A lone lysine, set among histidines and aromatic rings, marks the site on the target, a cupin from Actinomycetota, that faces a 90-residue helical minibinder. All structures and changes in binding described here come from computation, not experiment.

Target sequence, possibly one domain of the protein: MSKTEVEIRAVFKAEGLVPHSWSNGAGVRYGPHEHPYHKVLYCVEGSITFHTDQGDIKLSAGDRLDLAPETRHAATVGPTGVACLEAARPVR

Starting binder, the first reference: SYSYLDEPYRPLREYYRRVLRALRRALRRAGGRRFRRALRAVERAERLIDDEEAAHREFNRVEEAARARIGGASPRDRGEILYLLALLIH

Computed backbone of the complex, before any changes:
């Protein structure tokens, strides 16, 4: 069984992170970009595919993705939309 | 809990501030009146930058407001605004 939102929030809390949410509708795309922080992301509902230089990574509800600082990525929201929780982990 | 003023997060604070500044310029160039709601959300995000949850709620409001009006902007302005929104949120 996949992790529920309650369990996901507990993971963020255990790691000392305060997550924020975002969502979008089916088929929405985010173009290539990168950021200077470590992204910790969970898919909570629906699905999303991240397109990275190392290939595509599909997330379904309960799945986690970590992106190291400056990892170039784009994304495509799945056929039923997506809701995500994410936080930035500072680089030490 | 922590804030963007804590040393490990200070570079992230500056990152978001740079992106918000660029986004304000791009929205004004594309049409300050057209993007008034998005620009107000940018201003709120700047004031709330040290409250991570509140700032990120405003980031989402910037995206919502900008996307609602973006169809009236030029292809160049649309591309720049969408890229900056990706830097801010995604």
């Amino acid at each position: 069984m996949s992790k529920t939102e309650v369990e996901i929030r507990a993971v963020f809390k255990a790691e000392g992170l305060v997550p924020h949410s975002w969502s979008n509708g089916a088929g929405v795309r985010y173009g290539p970009h990168e950021h200077p922080y470590h992204k910790v992301l969970y898919c909570v509902e629906g699905s999303i595919t991240f397109h990275t230089d190392q290939g595509d990574i599909k997330l379904s509800a309960g799945d986690r993705l970590d992106l190291a600082p400056e990892t170039r990525h784009a994304a495509t929201v799945g056929p039923t939309g997506v809701a995500c929780l994410e936080a930035a982990r500072p680089v030490r | 809990s922590y804030s963007y003023l804590d040393e490990p997060y200070r570079p992230l604070r500056e990152y978001y501030r740079r992106v918000l500044r660029a986004l304000r310029r791009a929205l004004r160039r594309a049409g300050g009146r057209r993007f008034r709601r998005a620009l107000r959300a940018v201003e709120r995000a700047e004031r709330l930058i040290d409250d991570e949850e509140a700032a990120h709620r405003e980031f989402n409001r910037v995206e919502e407001a900008a996307r609602a009006r973006i169809g009236g902007a030029s292809p160049r302005d649309r591309g720049e605004i969408l890229y900056l929104l990706a830097l801010l949120i995604h």

The first mutant, Y9Q/Y15N/Y16D, replaces three tyrosines of binder helix 1. Y9 rests on target P90, Y15 on P36 and Y37, and Y16 on Y37. Computed binding goes down sharply. The model cannot place the mutant reliably, perhaps because smaller polar side chains cannot cover these target rings.

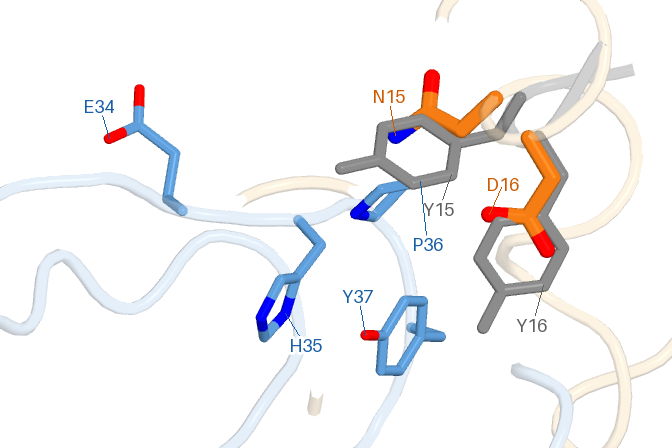
Y15N and Y16D near target H35, P36 and Y37, with old side chains in gray, new ones in orange and target residues in blue. Here and below, any dashes link polar atoms that lie close in one sampled model; some don't hold up in repeat predictions, and the text doesn't count them.

In Y15W/E63R/H90E, Y15 changes along with E63 of helix 3, which grazes target N24 and Y30, and the C-terminal H90, which lies against target W22 and Y30 and hydrogen-bonds through its backbone to H33, K39 and H73. The mutant is a far poorer predicted binder. No dependable complex emerges, and the three effects cannot be separated.

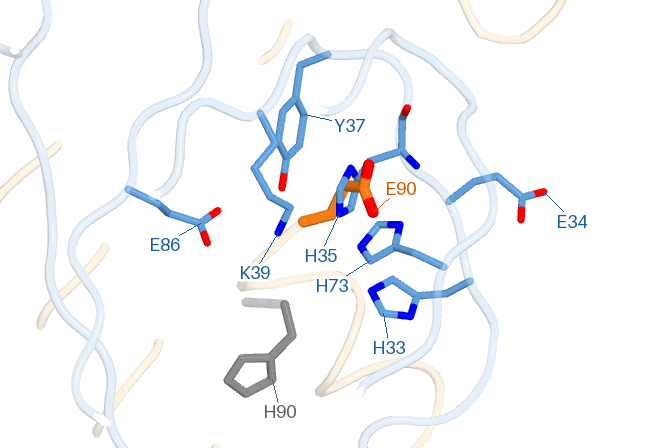
H90E, overlaid on the reference pose, near target H33, K39 and H73.

Y15W/H56W/P75A combines the same change at Y15 with replacements of H56, hydrogen-bonded to target H20, and P75, which has no lasting target contact. Predicted affinity falls. W15 meets target H35 and P36 but leaves Y37, while W56 touches H20 without the hydrogen bond. Either loss could contribute.

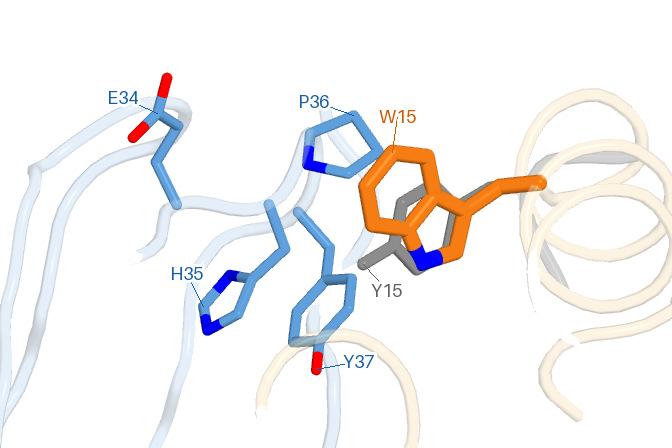
Y15W beside target H35, P36 and Y37.

L5D puts an acid in helix 1, in place of a leucine that makes no persistent contact with the target. The substitution is predicted to be helpful and enters the reference. D5 has no regular partner either, so contacts do not explain the gain.

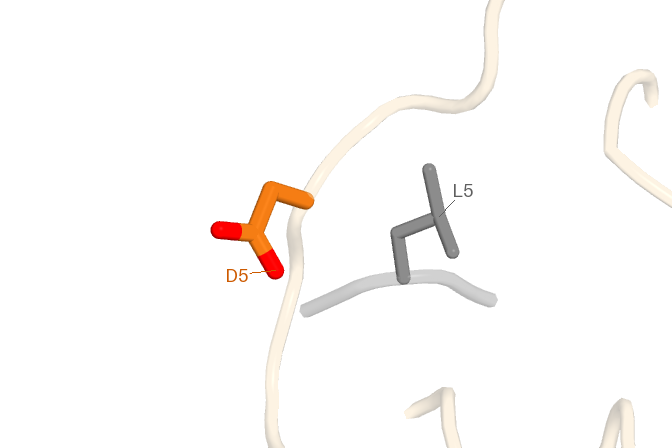
L5D, with no target residue near enough to show.

P11R removes a helix 1 proline that also lacks a stable target contact. Computed binding goes up, and R11 is carried forward. The arginine does not engage the target, but binder P8 now reaches target R92, and binder L12 reaches P90. Proline lacks the amide hydrogen that helices use, so its removal may let helix 1 settle better against the target.

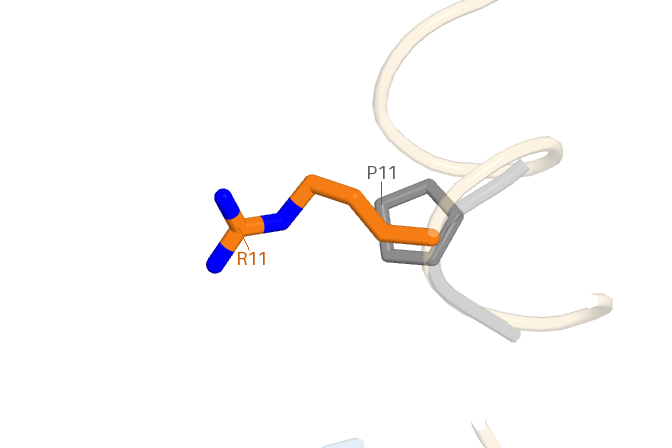
P11R, with no target residue within drawing range.

N60Q lengthens a helix 3 side chain that hydrogen-bonds to the backbone of target S21. By the model, the mutant is less likely to bind. Q60 keeps that bond and binder Y15 gains contact with target H35, but the backbone of binder L87 loses its bond to H35. The extra methylene may shift how the binder sits.

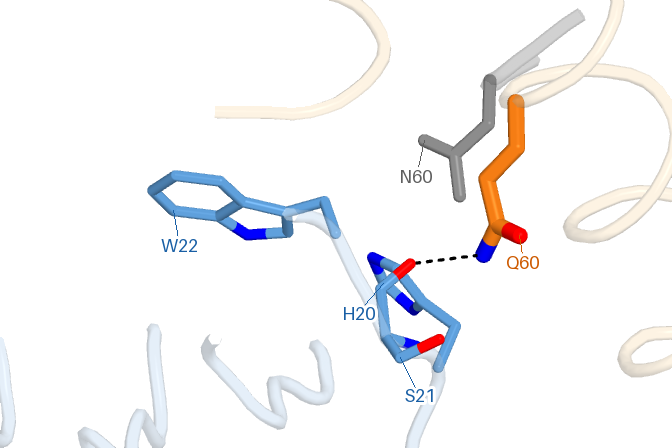
N60Q next to target H20, S21 and W22.

D5R/Y9I/Y83H reverses the charge of the unengaged D5 and replaces two tyrosines, Y9 on target P90 and Y83 of helix 4 on target H33. The combination is predicted to be harmful. R5 finds no partner, I9 and H83 only brush the target, and binder L12 leaves P90. Reduced ring packing is a plausible cause, though no substitution is tested alone.

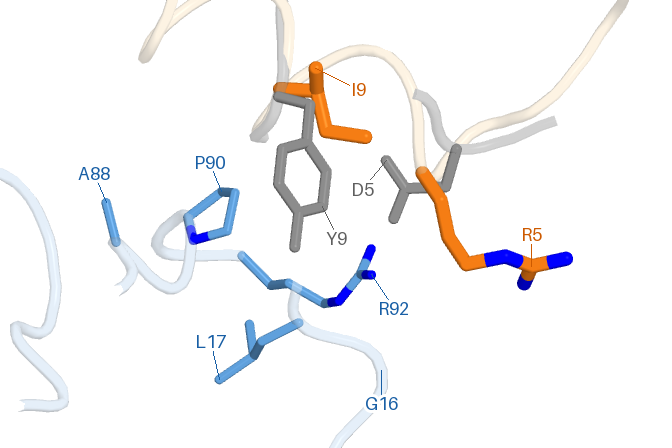
Y9I and D5R with target L17, A88, P90 and R92.

Y16L/E53D/A86L spans three helices. Y16 skims target Y37 and A88, E53 lies on V18, and A86 touches H33 and bonds to it through the binder backbone. Predicted affinity falls. L86 spreads over target Y30, G31 and H33, and two hydrogen bonds to H20 appear, but L16 and D53 make little or no contact. Binder P8, Y83 and L87 also lose interactions, and together these losses may outweigh the gains.

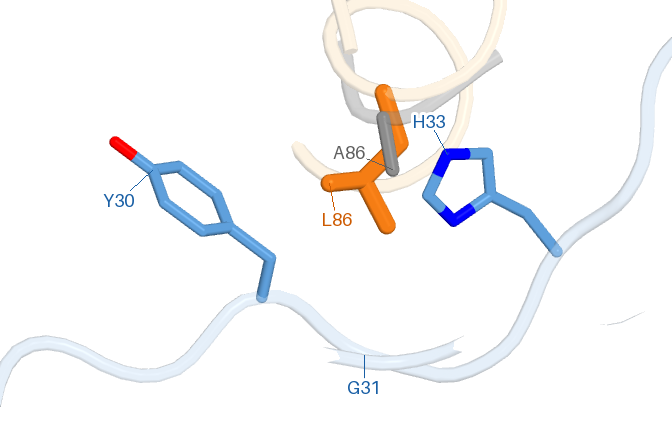
A86L beside target Y30, G31 and H33.

E52S shortens a helix 3 glutamate in marginal contact with target V18 and A88. The substitution is predicted to be harmless but brings no clear gain, and the reference stands. S52 has no lasting contact and binder L12 slips off target P90, suggesting that neither interaction matters much.

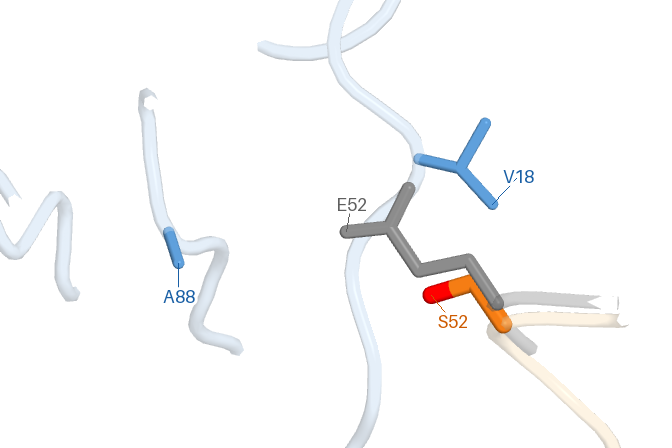
E52S near target V18 and A88.

D5Y/P8E/H90E alters both ends of the binder. D5 has no partner, P8 lies along target P90, V91 and R92, and H90 sits against W22 and Y30. Predicted affinity rises, and the mutant becomes the reference. Y5 covers target P90, and E8 hydrogen-bonds to the backbone of V91. Binder E90 keeps the packing against W22 and Y30, extends it to H33 and F50, hydrogen-bonds to H33 and H73, and forms a salt bridge with K39. A carboxylate seems well suited to this lysine and its neighboring histidines, although this mutant alone cannot assign credit. In helix 3, H56 and E63 gain hydrogen bonds to target H20 and N24, respectively.

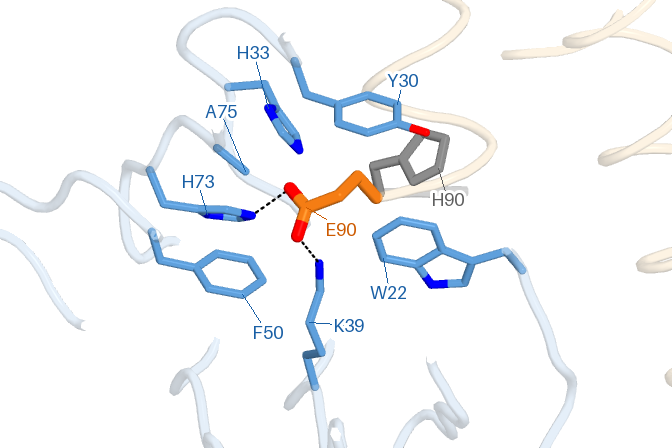
H90E among target W22, Y30, H33, K39, F50 and H73.

E90H restores the terminal histidine in place of the glutamate paired with target K39, leaving Y5 and E8 intact. Computed binding goes down. The salt bridge and side-chain hydrogen bonds disappear, and binder E63 loses its bonds to target N24 and Y30. This isolates a contribution from E90 and suggests that the predicted loss in Y15W/E63R/H90E arises from the accompanying substitutions or the earlier background.

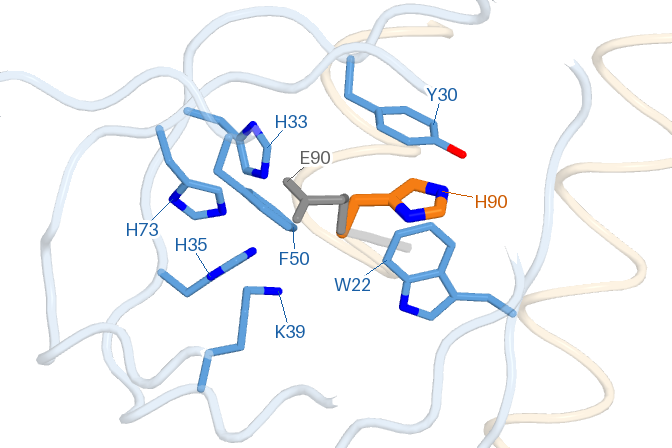
E90H among target W22, Y30, H33, K39 and H73.

Y5F removes the hydroxyl from the binder ring lying on target P90. Predicted affinity is essentially unchanged, and Y5 stays. F5 makes the same contact, so the hydroxyl appears dispensable.

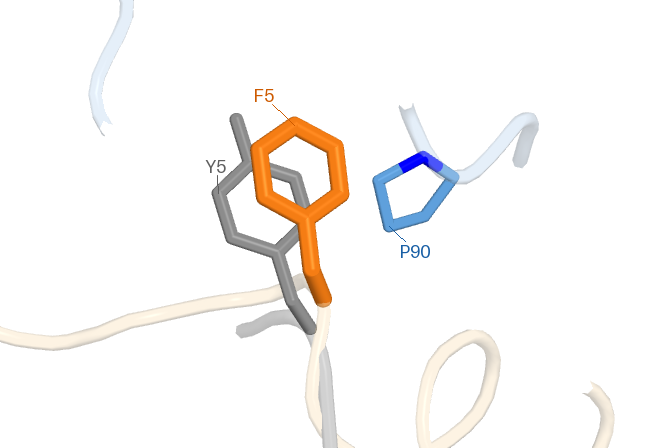
Y5F against target P90.

E8Y puts a ring where glutamate touches target P90 and V91 and bonds to the V91 backbone. By the model, this mutant is about as likely to bind as the reference, which is retained. Y8 lies against target R89 and P90 and bonds to the R89 backbone, apparently an even trade.

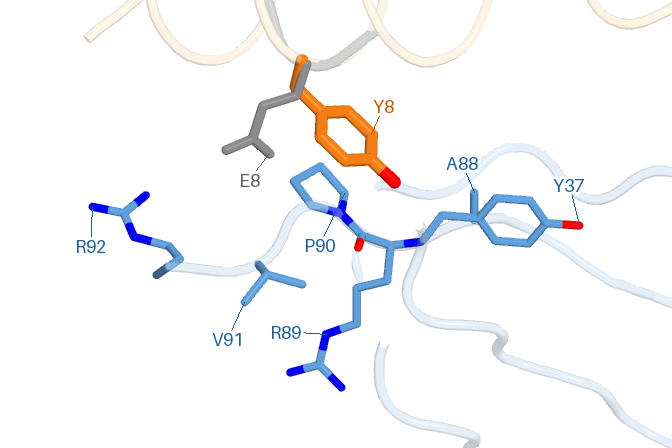
E8Y alongside target R89, P90 and V91.

Y15K/H56N/E90G changes three separate contact points: Y15 on target P36 and Y37, H56 on H20, and E90 at K39 and the histidines. The set is predicted to be very harmful, and no binding arrangement is modelled with confidence. Glycine cannot supply the salt bridge, which probably contributes, but the other substitutions may also be costly.

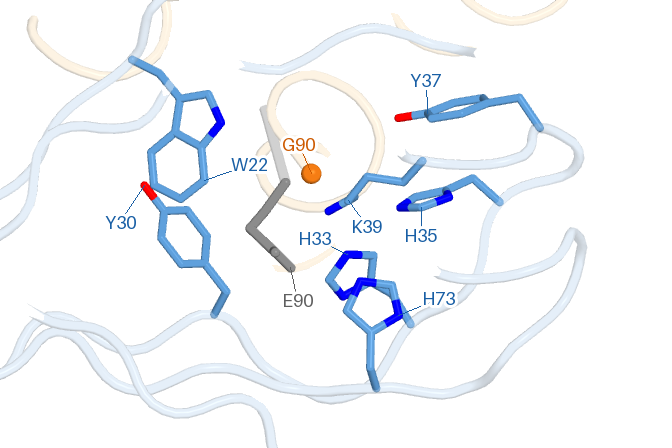
E90G, superimposed on the reference pose, with target W22, H33, K39 and H73.

E8R reverses the charge of the binder residue beside target P90 and V91. Computed binding holds about level, and E8 is kept. R8 lacks the hydrogen bond to V91 but runs along P90, V91 and R92. Since glutamate, tyrosine and arginine fare alike, charge seems unimportant here.

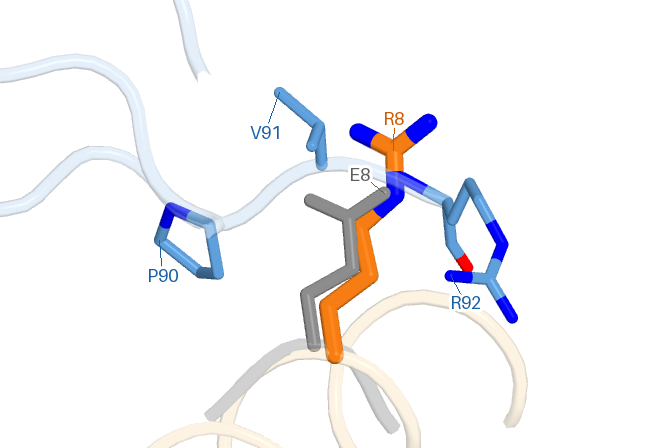
E8R alongside target P90, V91 and R92.

In Y5V/Y16H/E63D, the affected residues are Y5 on target P90, Y16 at the edge of Y37, and E63, which hydrogen-bonds to N24 and Y30. Predicted affinity falls steeply, and the binder's placement is too uncertain to give contacts. Aspartate may be too short for the bonds that E63 makes. Every mutant that replaces Y16 also fares worse, though always with other substitutions present.

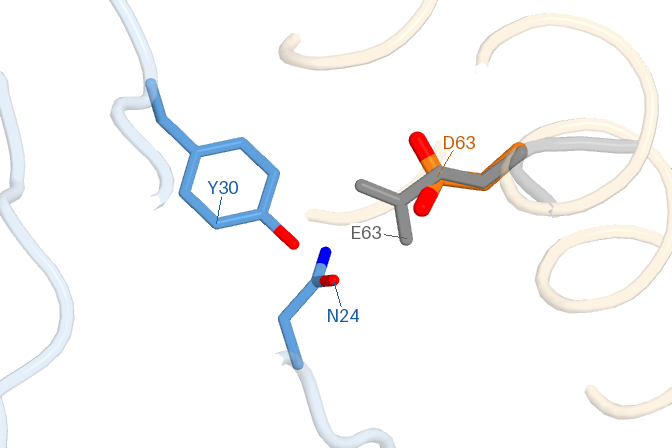
E63D, overlaid on the reference pose, near target N24 and Y30.

E8A/N60D/L87D trims E8, bonded to target V91, and puts acids at N60, which contacts S21 and W22, and L87, which leans on H33. The mutant is much less likely to bind, by the model. A8 retains only P90, D60 loses the bond to S21, and D87 hardly reaches H33 and E34. Binder Y5 also leaves P90, and the E90 backbone loses its bond to target H73. Because position 8 tolerates variety, the aspartates are the likelier cause: D60 cannot donate a hydrogen bond as asparagine does, and D87 brings negative charge near target E34.

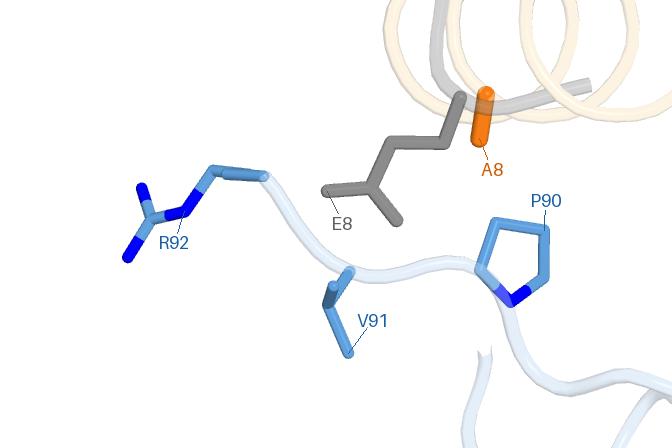
E8A near target P90, V91 and R92.

R67W replaces a helix 3 arginine that hydrogen-bonds to the backbone of target R29. The result is a poorer predicted binder. W67 makes no sustained contact, and binder E63, Y83 and E90 each lose an interaction. The rigid indole probably cannot reproduce the reach of arginine's flexible hydrogen-bond donor.

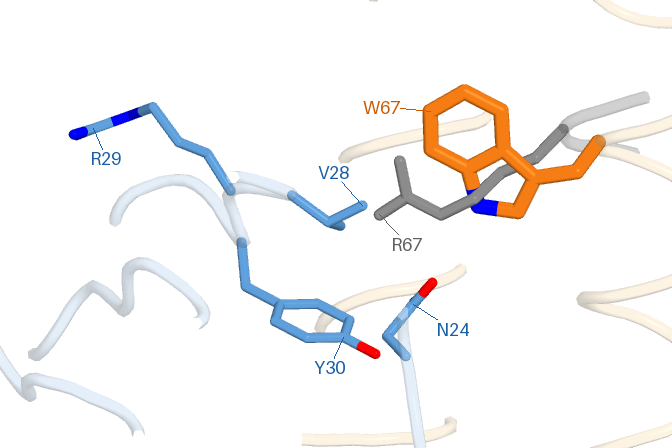
R67W near target N24, V28, R29 and Y30.

The best design overall carries L5Y/P8E/P11R/H90E relative to the start. It is a far better predicted binder, with a confidently modelled interface.

Final binder: SYSYYDEEYRRLREYYRRVLRALRRALRRAGGRRFRRALRAVERAERLIDDEEAAHREFNRVEEAARARIGGASPRDRGEILYLLALLIE

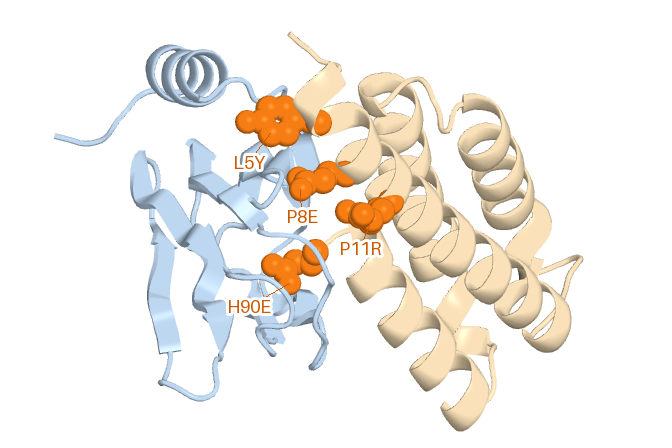
The final complex, with the target in pale blue, the binder in pale orange and side chains that differ from the start as orange spheres.

The predictions favor a C-terminal glutamate at binder position 90, pairing with target K39 and bonding to H33 and H73 amid W22, Y30 and F50. Nearby, binder Y83, A86, L87 and I89 supply aromatic and aliphatic surface against target W22, Y30 and H33. Along helix 3, the model prefers hydrogen-bonding side chains of suitable length: N60 for target S21 and R67 for R29, each supported by a single substitution, and H56 for H20 and E63 for N24 and Y30, supported only by combined ones.

In helix 1, the favored pattern is aromatic rings at positions 5, 9 and 15 against target P90, P36 and Y37, with arginine rather than proline at 11. Binder positions 8 and 52 allow some freedom. The predictions argue against histidine at 90, glutamine at 60 and tryptophan at 67 and, less certainly, against aspartate at 60, 63 or 87 and small polar replacements for the helix 1 tyrosines.